Fitting a minibinder to a bacterial universal stress protein

How does a small protein grip a surface where greasy side chains sit among charges and exposed backbone? Covering the greasy parts frees water, but any polar group covered along with them needs a new partner. This site on a bacterial universal stress protein poses that problem to an 81-residue minibinder.

Target sequence: MGAVAGYLVVANETAESPELLSAVAEIHARDPRAEFLIVVPATPLNLLQQFEGTAKSARALAAQRAQSMRRHLEDRGIRVRSTRIGSWDPYVAIEAELAAEEYEAVVLSTLPPGVSRWLRMDLQSRIARRHPGMRIIHVVARSAPSESAEKTPR

Starting binder: SLDEEIEDLEYELMFMLERLEAWEDENNENYNPDIEFRGGYGFEYYYEDEEAYKEDKKEFKKKAKRYKELLKEREELRKAA

Predicted complex (target, then binder):
């Protein structure tokens, strides 16, 4: 625990969102001890496409998102300690990381209320109940994650 | 209800998919170690042999077909309302 403060960054579709990247940059600027670990749950986007064999595996998609986020942060001079793929269930993925080591905070990145499955499953409250005193920094993306900083015309 | 049946099946399919993909990733001779995975389940949750994997892959396909049928049924009911 010495001079290092680990921040567990949790995202799926929002891994490249400007809001998440900015939130991590603010932590980096404010906390000289900060180290970041990225975890992306391997949640399939479309079960029918997985069944039909036309979609990239859930693990491969999660890995692509984690690598992309790492790249964007490193382009800003922010070191990422590690990236990991978690269980499809984000609560299980977060618990597995919290059981493995201590963290200063969890940075939880979600889609907005009304569209976020993670907010609908009450993810933040479940983590807080299991880990009293854990600081949870909730970041909400404002744009469609599949195109990152671009929006579909029309 | 139909919505509950769909939700239950979605949940089941997600569990099955994680197990199947774990086997497929670890048993590919061209495995790329750049993908780091940390599951939250015990060792007994994942397959120990290829026959168990093959049985669940077959079962996954059956349940996914059922899921597609339920989604179509729900869509038809929504159009009729």
């Amino acid at each position: 625990m010495g001079a290092v403060a680990g921040y567990l960054v949790v995202a799926n579709e929002t891994a490249e969102s400007p809001e998440l990247l900015s939130a991590v940059a603010e932590i980096h600027a404010r906390d000289p001890r900060a180290e970041f670990l990225i975890v992306v749950p391997a949640t399939p986007l479309n079960l029918l496409q997985q069944f039909e064999g036309t979609a990239k595996s859930a693990r491969a998609l999660a890995a692509q998102r984690a690598q992309s986020m790492r790249r964007h942060l490193e382009d800003r001079g922010i070191r990422v300690r590690s990236t990991r793929i978690g269980s499809w269930d984000p609560y299980v993925a977060i618990e597995a990381e919290l059981a493995a080591e201590e963290y200063e905070a969890v940075v939880l990145s979600t889609l907005p209320p009304g569209v976020s499955r993670w907010l609908r499953m009450d993810l933040q409250s479940r983590i807080a109940r299991r880990h009293p005193g854990m600081r949870i920094i909730h970041v909400v993306a404002r744009s469609a994650p599949s195109e990152s900083a671009e929006k579909t015309p029309r | 209800s139909l919505d509950e049946e769909i939700e239950d099946l979605e949940y089941e399919l997600m569990f099955m998919l994680e197990r199947l993909e774990a086997w497929e990733d670890e048993n590919n001779e061209n495995y790329n170690p750049d993908i780091e995975f940390r599951g939250g389940y015990g060792f007994e949750y994942y397959y120990e042999d290829e026959e168990a994997y093959k049985e669940d892959k077959k079962e996954f396909k059956k349940k996914a077909k059922r899921y597609k049928e339920l989604l179509k049924e729900r869509e038809e009911l929504r159009k009729a309302a």

All structures and binding effects here are inferred by computation, not observed in experiments.

At the start, the binder's first helix runs past target L47, W88 and R59. A loop follows the target strand around I85, and the second helix meets target L48 and F51. Each round is compared with the baseline, the best design so far, and changes always refer to binder positions.

Q: In the first helix, binder F15 rests against target W88. What does F15Y do to the strength of the complex?

A: Nothing notable is predicted, so the baseline stays. Tyrosine only grazes W88, and binder E21 loses its hydrogen bonds to the target backbone, apparently at little net cost.

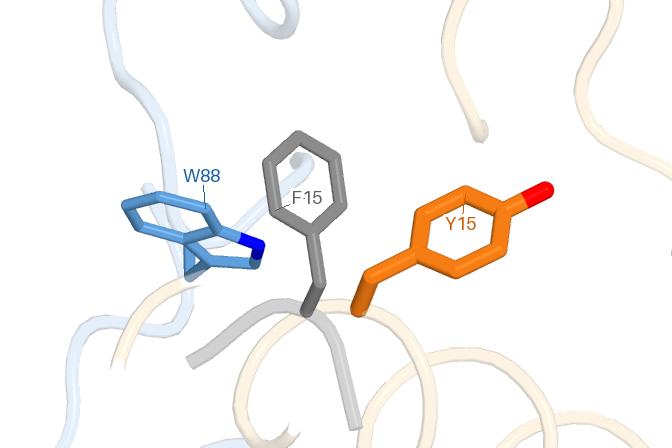
F15Y beside target W88, with the old side chain in gray, the new one in orange and the target in blue. Throughout, dashed lines are the polar contacts of just the one model drawn; the text counts only contacts that most of the models share.

Q: Earlier in that helix, binder E10 touches target L47. What does E10L do to binding?

A: Predicted binding holds steady, and E10 stays. Leucine reaches target F51 as well as L47, but contacts lost elsewhere may offset the extra greasy surface.

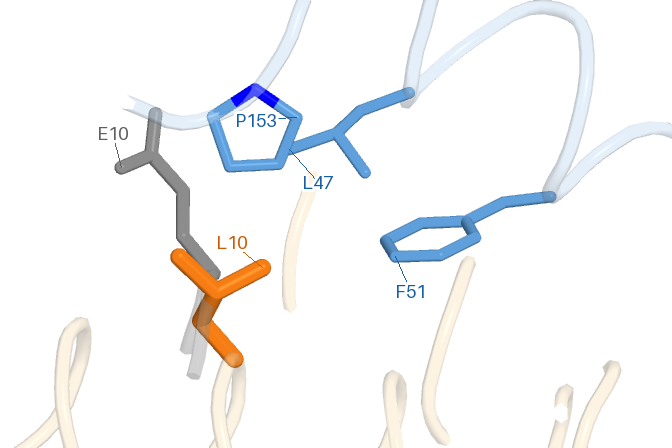
E10L with target L47 and F51.

Q: Binder M14 in the first helix touches target P44, L47 and W88. In the loop, F37 meets target R59, I85, G86 and S87, while A64 in the second helix meets target F51. What impact does M14W/F37W/A64F have on binding strength?

A: Computed binding strength decreases, and the set is dropped. W14 adds target N46 and Q50, and F64 adds target L47, L48 and E52, but W37 loses G86 and S87. The larger rings may fit less well, though no single change can be blamed.

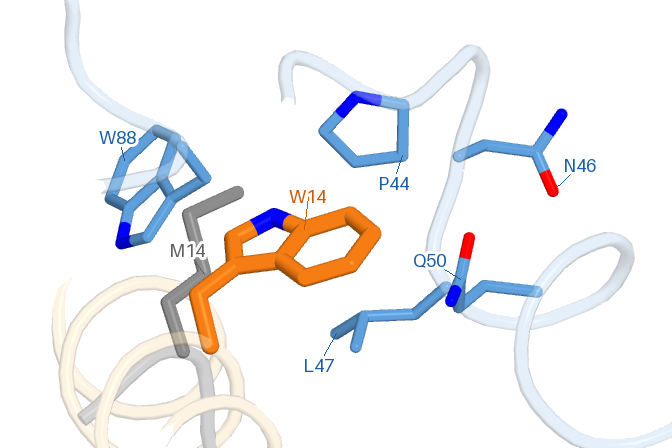
M14W among target P44, N46, L47, Q50 and W88, with the old binder laid onto the new pose.

Q: Binder M14 lies against target P44, L47 and W88, and D25 in the same helix forms a salt bridge with target R59. Loop residue I35 touches target A63 and I85. What does M14L/D25E/I35V do to the strength of the complex?

A: It is predicted to strengthen it, and all three changes enter the baseline. L14 adds target F51, E25 keeps the salt bridge, and V35 adds target Q67, T83 and R84. Compact, branched side chains may settle more snugly here, but the credit belongs to the set.

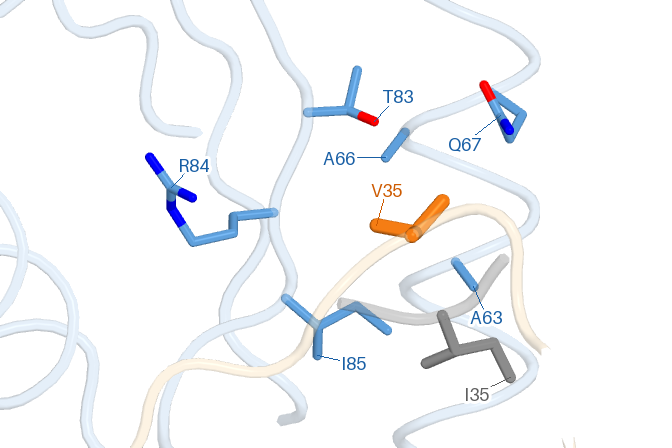
I35V among target A63, A66, Q67, T83, R84 and I85.

Q: Binder Y41, in the loop, now has no lasting contact with the target. What does Y41D do to binding?

A: Modelled binding is about the same, so Y41 stays. Aspartate finds no steady partner either. The salt bridge from binder E36 to target R84 disappears without an evident penalty.

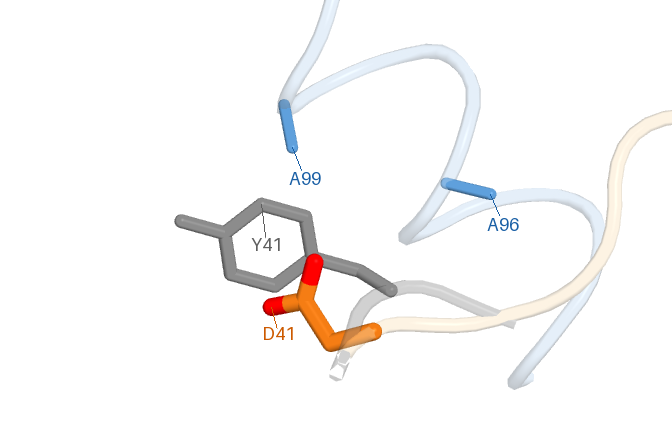
Y41D near target A96 and A99.

Q: Binder F15 touches target W88, and its helix neighbor E18 hydrogen-bonds to target S87 and the backbone of W88. Loop residue D34 just brushes target Q67. How does F15Y/E18K/D34Q affect binding strength?

A: Predicted binding strength falls sharply, and the baseline stands. The variant cannot be placed reliably, so its contacts are unknown. F15Y alone is neutral in an earlier round, which points suspicion toward E18K: lysine cannot accept hydrogen bonds as glutamate does. This round does not isolate it, however.

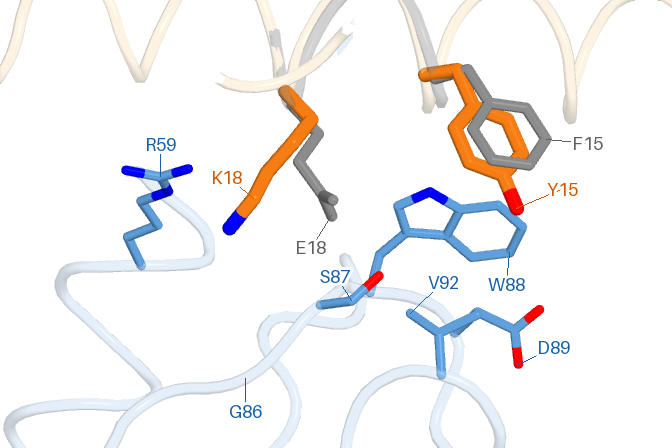
E18K and F15Y near target R59, S87 and W88, with the variant laid onto the earlier design's pose.

Q: Binder L14 sits among target P44, L47, F51 and W88, E18 bonds to target S87 and W88, and D34 skims target Q67. What does L14N/E18V/D34S do to the strength of the complex?

A: It is expected to weaken it greatly, and is discarded. Again no dependable binding arrangement emerges. A plausible reason is a double mismatch, with polar asparagine facing a greasy patch and valine offering no side-chain hydrogen bonds.

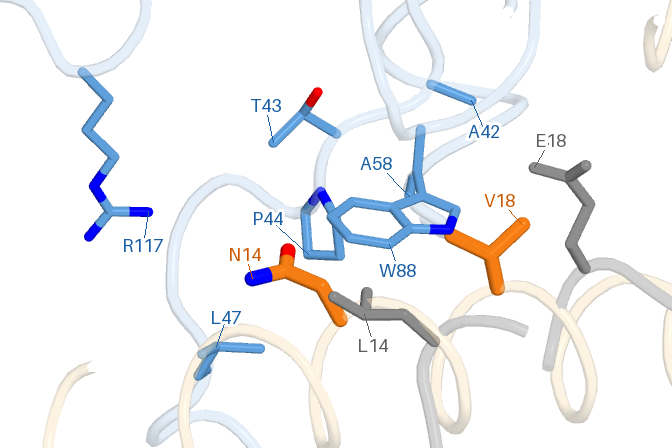
L14N and E18V with target P44, L47, A58 and W88.

Q: Binder L14 still touches target P44, L47, F51 and W88. What does L14F do to binding?

A: Nothing notable in the prediction, so leucine stays. Phenylalanine gives up F51 and picks up target T43 and R117. The position seems to accept more than one hydrophobic shape.

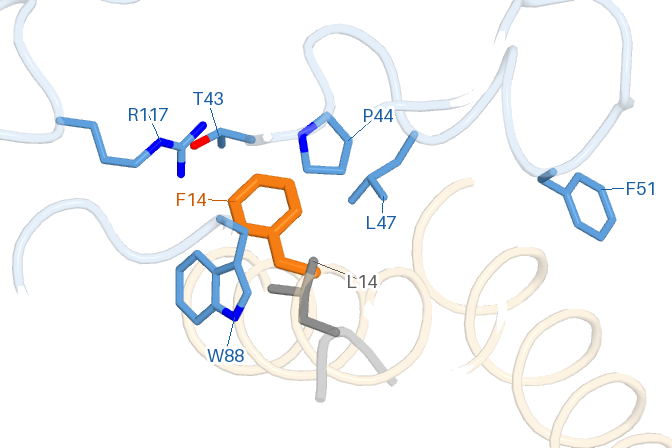
L14F among target T43, P44, L47, F51, W88 and R117.

Q: In the baseline's first helix, E21 lies against target R59 and forms a salt bridge with it. What is the impact of E21S on binding strength?

A: Computed binding strength is essentially unaffected, and E21 stays. Serine hardly reaches R59. Binder E25 still pairs with that arginine, which may make another acid dispensable.

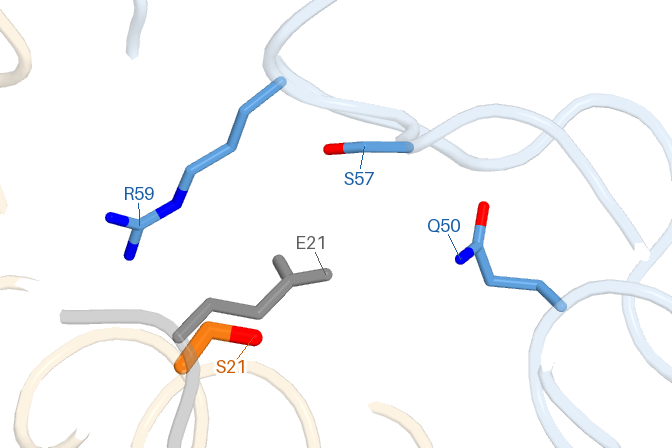
E21S near target Q50, S57 and R59.

Q: The ring of binder F15 leans on target W88. What does F15M do to the strength of the complex?

A: Little is predicted to change, and the baseline holds. Methionine makes only glancing contact with W88, suggesting that the ring-to-ring contact adds little.

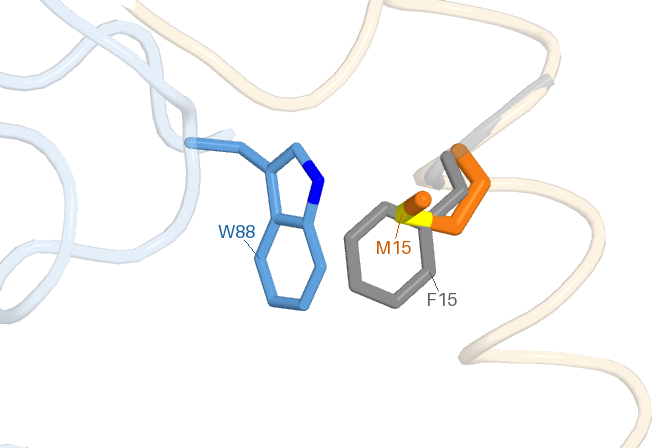
F15M beside target W88.

Q: In the first helix, binder Y11 touches target W88 and L13 touches target F51. Loop residue R38 meets target R84 and A96, forms a salt bridge with target E97 and bonds backbone to backbone with target I85. What does Y11W/L13W/R38Y do to binding?

A: It weakens predicted binding and is not kept. W11 adds target M121, and W13 adds target L47. Y38 keeps the backbone bond, gains target A100 and removes a like charge beside R84, but loses the salt bridge. That loss may matter, as may binder L14 and L17 slipping off F51.

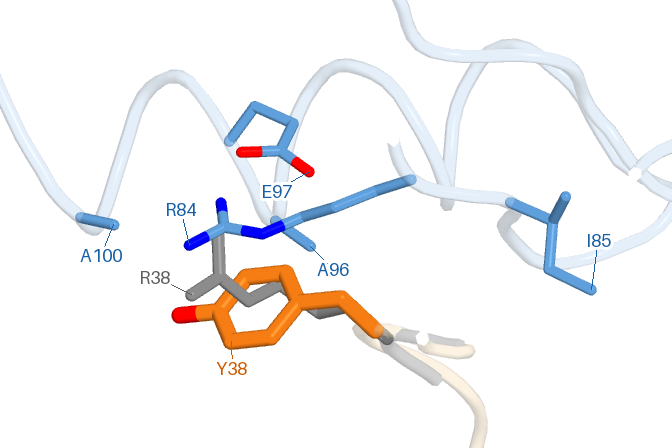
R38Y among target R84, I85, A96, E97 and A100.

Q: From the loop, binder F37 covers target R59, I85, G86 and S87. How does F37D affect binding strength?

A: Modelled binding strength decreases, so F37 stays. Aspartate keeps only faint contact with R59 and I85. A small charged group probably cannot replace a broad ring lying over the strand, even with an arginine nearby.

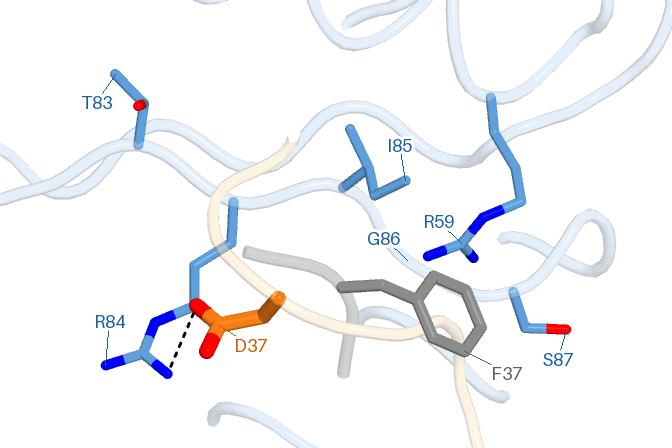
F37D with target R59 and the stretch from T83 to S87.

Q: Binder F15 remains in contact with target W88. What does F15N do to the strength of the complex?

A: It strengthens the modelled complex, and N15 joins the baseline. Asparagine stays against W88 and adds a hydrogen bond to it, although binder E36 loses its salt bridge to target R84. The new bond likely explains the gain, since phenylalanine, tyrosine and methionine make none here.

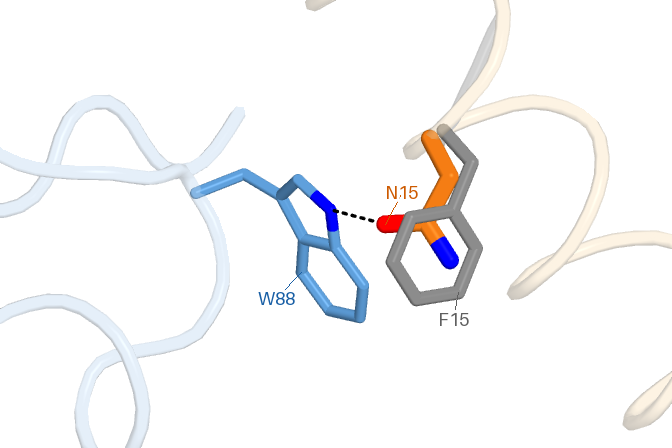
F15N beside target W88.

Q: Binder L17 in the first helix touches target Q50 and F51, F37 covers target R59 and I85 through S87, and F60 in the second helix meets target F51. What does L17F/F37Y/F60Y do to binding?

A: Binding is predicted to weaken, and the set is dropped. F17 adds target P44 and A58, Y60 hydrogen-bonds to the backbone of target L47, and Y37 loses S87. The whole binder shifts, perhaps to accommodate the added bulk, and the individual effects cannot be separated.

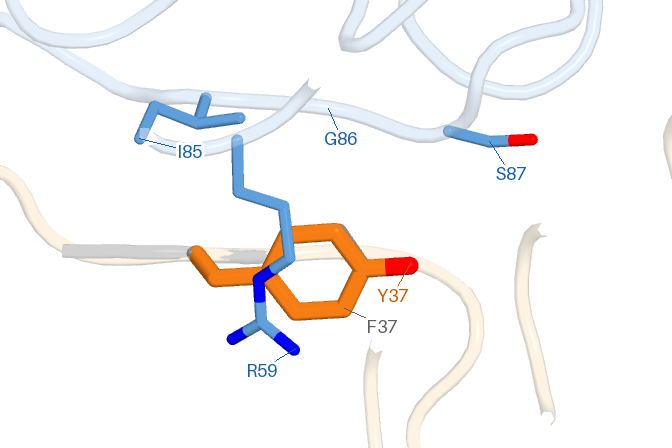
F37Y with target R59, I85, G86 and S87.

Q: Binder N15 hydrogen-bonds to target W88, E18 bonds to target S87 and the W88 backbone, and R38 pairs with target E97. What impact does N15F/E18M/R38N have on binding strength?

A: Computed binding strength drops steeply, and the baseline stands. F15 and M18 still touch the target, but their hydrogen bonds vanish. N38 keeps its backbone bond to target I85 and trades the salt bridge for a hydrogen bond. Contact alone apparently cannot replace this group of polar interactions.

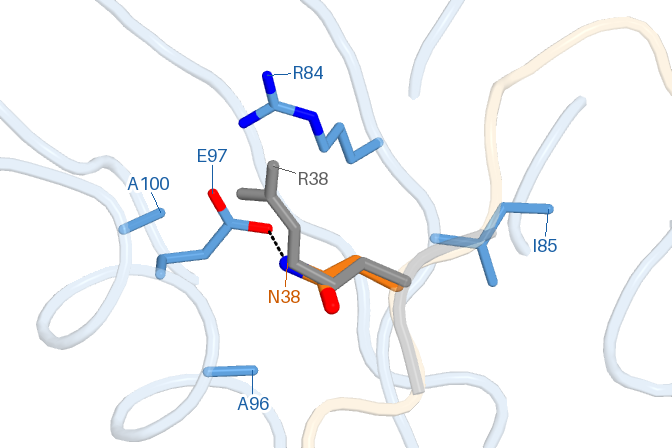
R38N among target R84, I85, A96, E97 and A100.

Q: Binder A22, in the first helix, only grazes target R59. What does A22V do to the strength of the complex?

A: It is predicted to strengthen it, so V22 enters the baseline. Valine also just grazes R59, while binder V35 loses target I85 and binder F37 loses target S87. The contacts do not explain this gain.

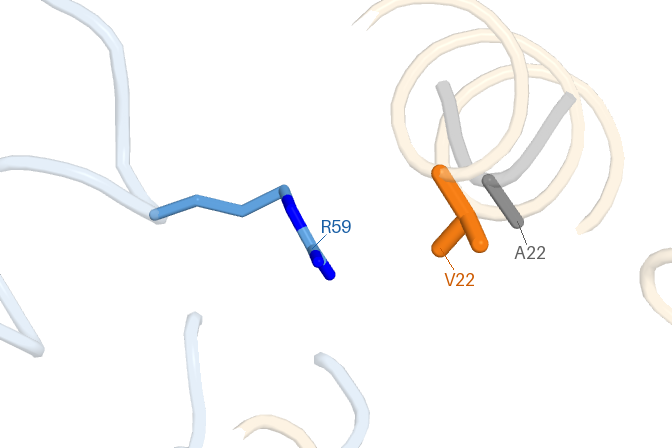
A22V near target R59.

Q: Binder E18 hydrogen-bonds to target S87 and the backbone of target W88. What does E18T do to binding?

A: It weakens computed binding, and E18 stays. Threonine makes neither bond and merely brushes target R59 and W88, probably because it is too short. This isolated change supports a role for glutamate that the combined changes only suggest.

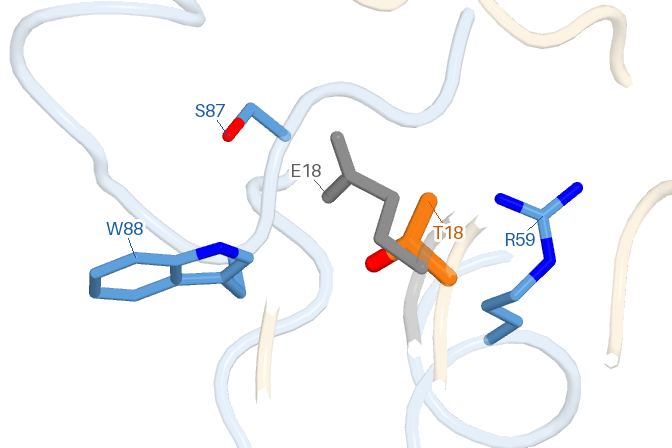
E18T with target R59, S87 and W88.

Q: Binder Y11 rests against target W88. How does Y11L affect binding strength?

A: Expected binding strength is about the same, and Y11 stays. Leucine keeps the W88 contact, and binder L17 gains target Q50, so an aromatic ring seems optional here.

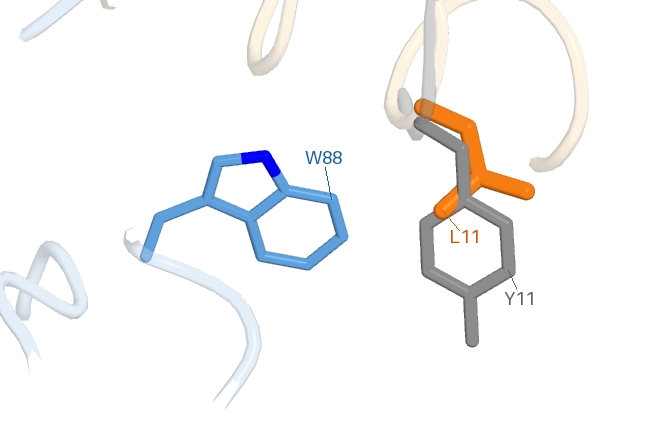
Y11L beside target W88.

The best design overall carries M14L/F15N/A22V/D25E/I35V. It is predicted to bind far better than the start, and its interface is modelled with confidence.

Final binder: SLDEEIEDLEYELLNMLERLEVWEEENNENYNPDVEFRGGYGFEYYYEDEEAYKEDKKEFKKKAKRYKELLKEREELRKAA

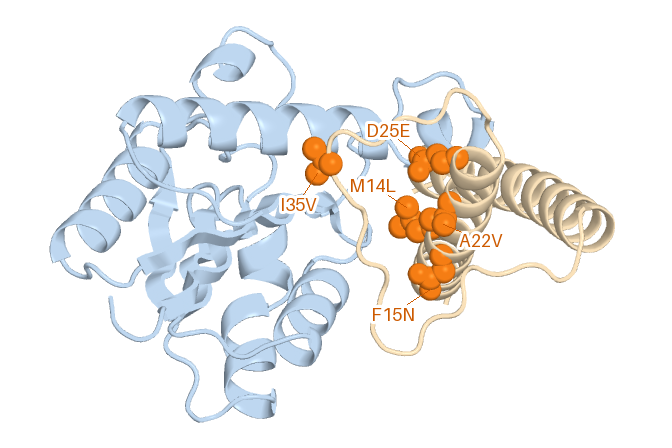
The final complex, with the target in pale blue, the binder in pale orange and side chains that differ from the start as orange spheres.

What does this target want? Around target S87 and W88, the predictions favor well-placed hydrogen bonds, from glutamate at binder position 18 and asparagine at 15. They favor a hydrophobic residue at 14, with leucine and phenylalanine about equal against target P44, L47 and W88. Valine is preferred to alanine at 22, for reasons that remain unclear.

Along the target strand, they favor phenylalanine at binder position 37, flanked by backbone bonds from 36 and 38 to target I85. Valine at 35, arginine at 38 facing target E97 and glutamate at 25 facing target R59 also belong to the favored design, though these positions are only tested in combinations. Binder F60, Y67 and L71 together cover target L48 and F51.

Binder positions 10, 11, 21 and 41 each tolerate the single change tried there. The predictions argue against replacing binder E18, putting a small acid at 37, or introducing several bulky aromatics at once, which adds contacts yet lowers predicted binding in every such set tried.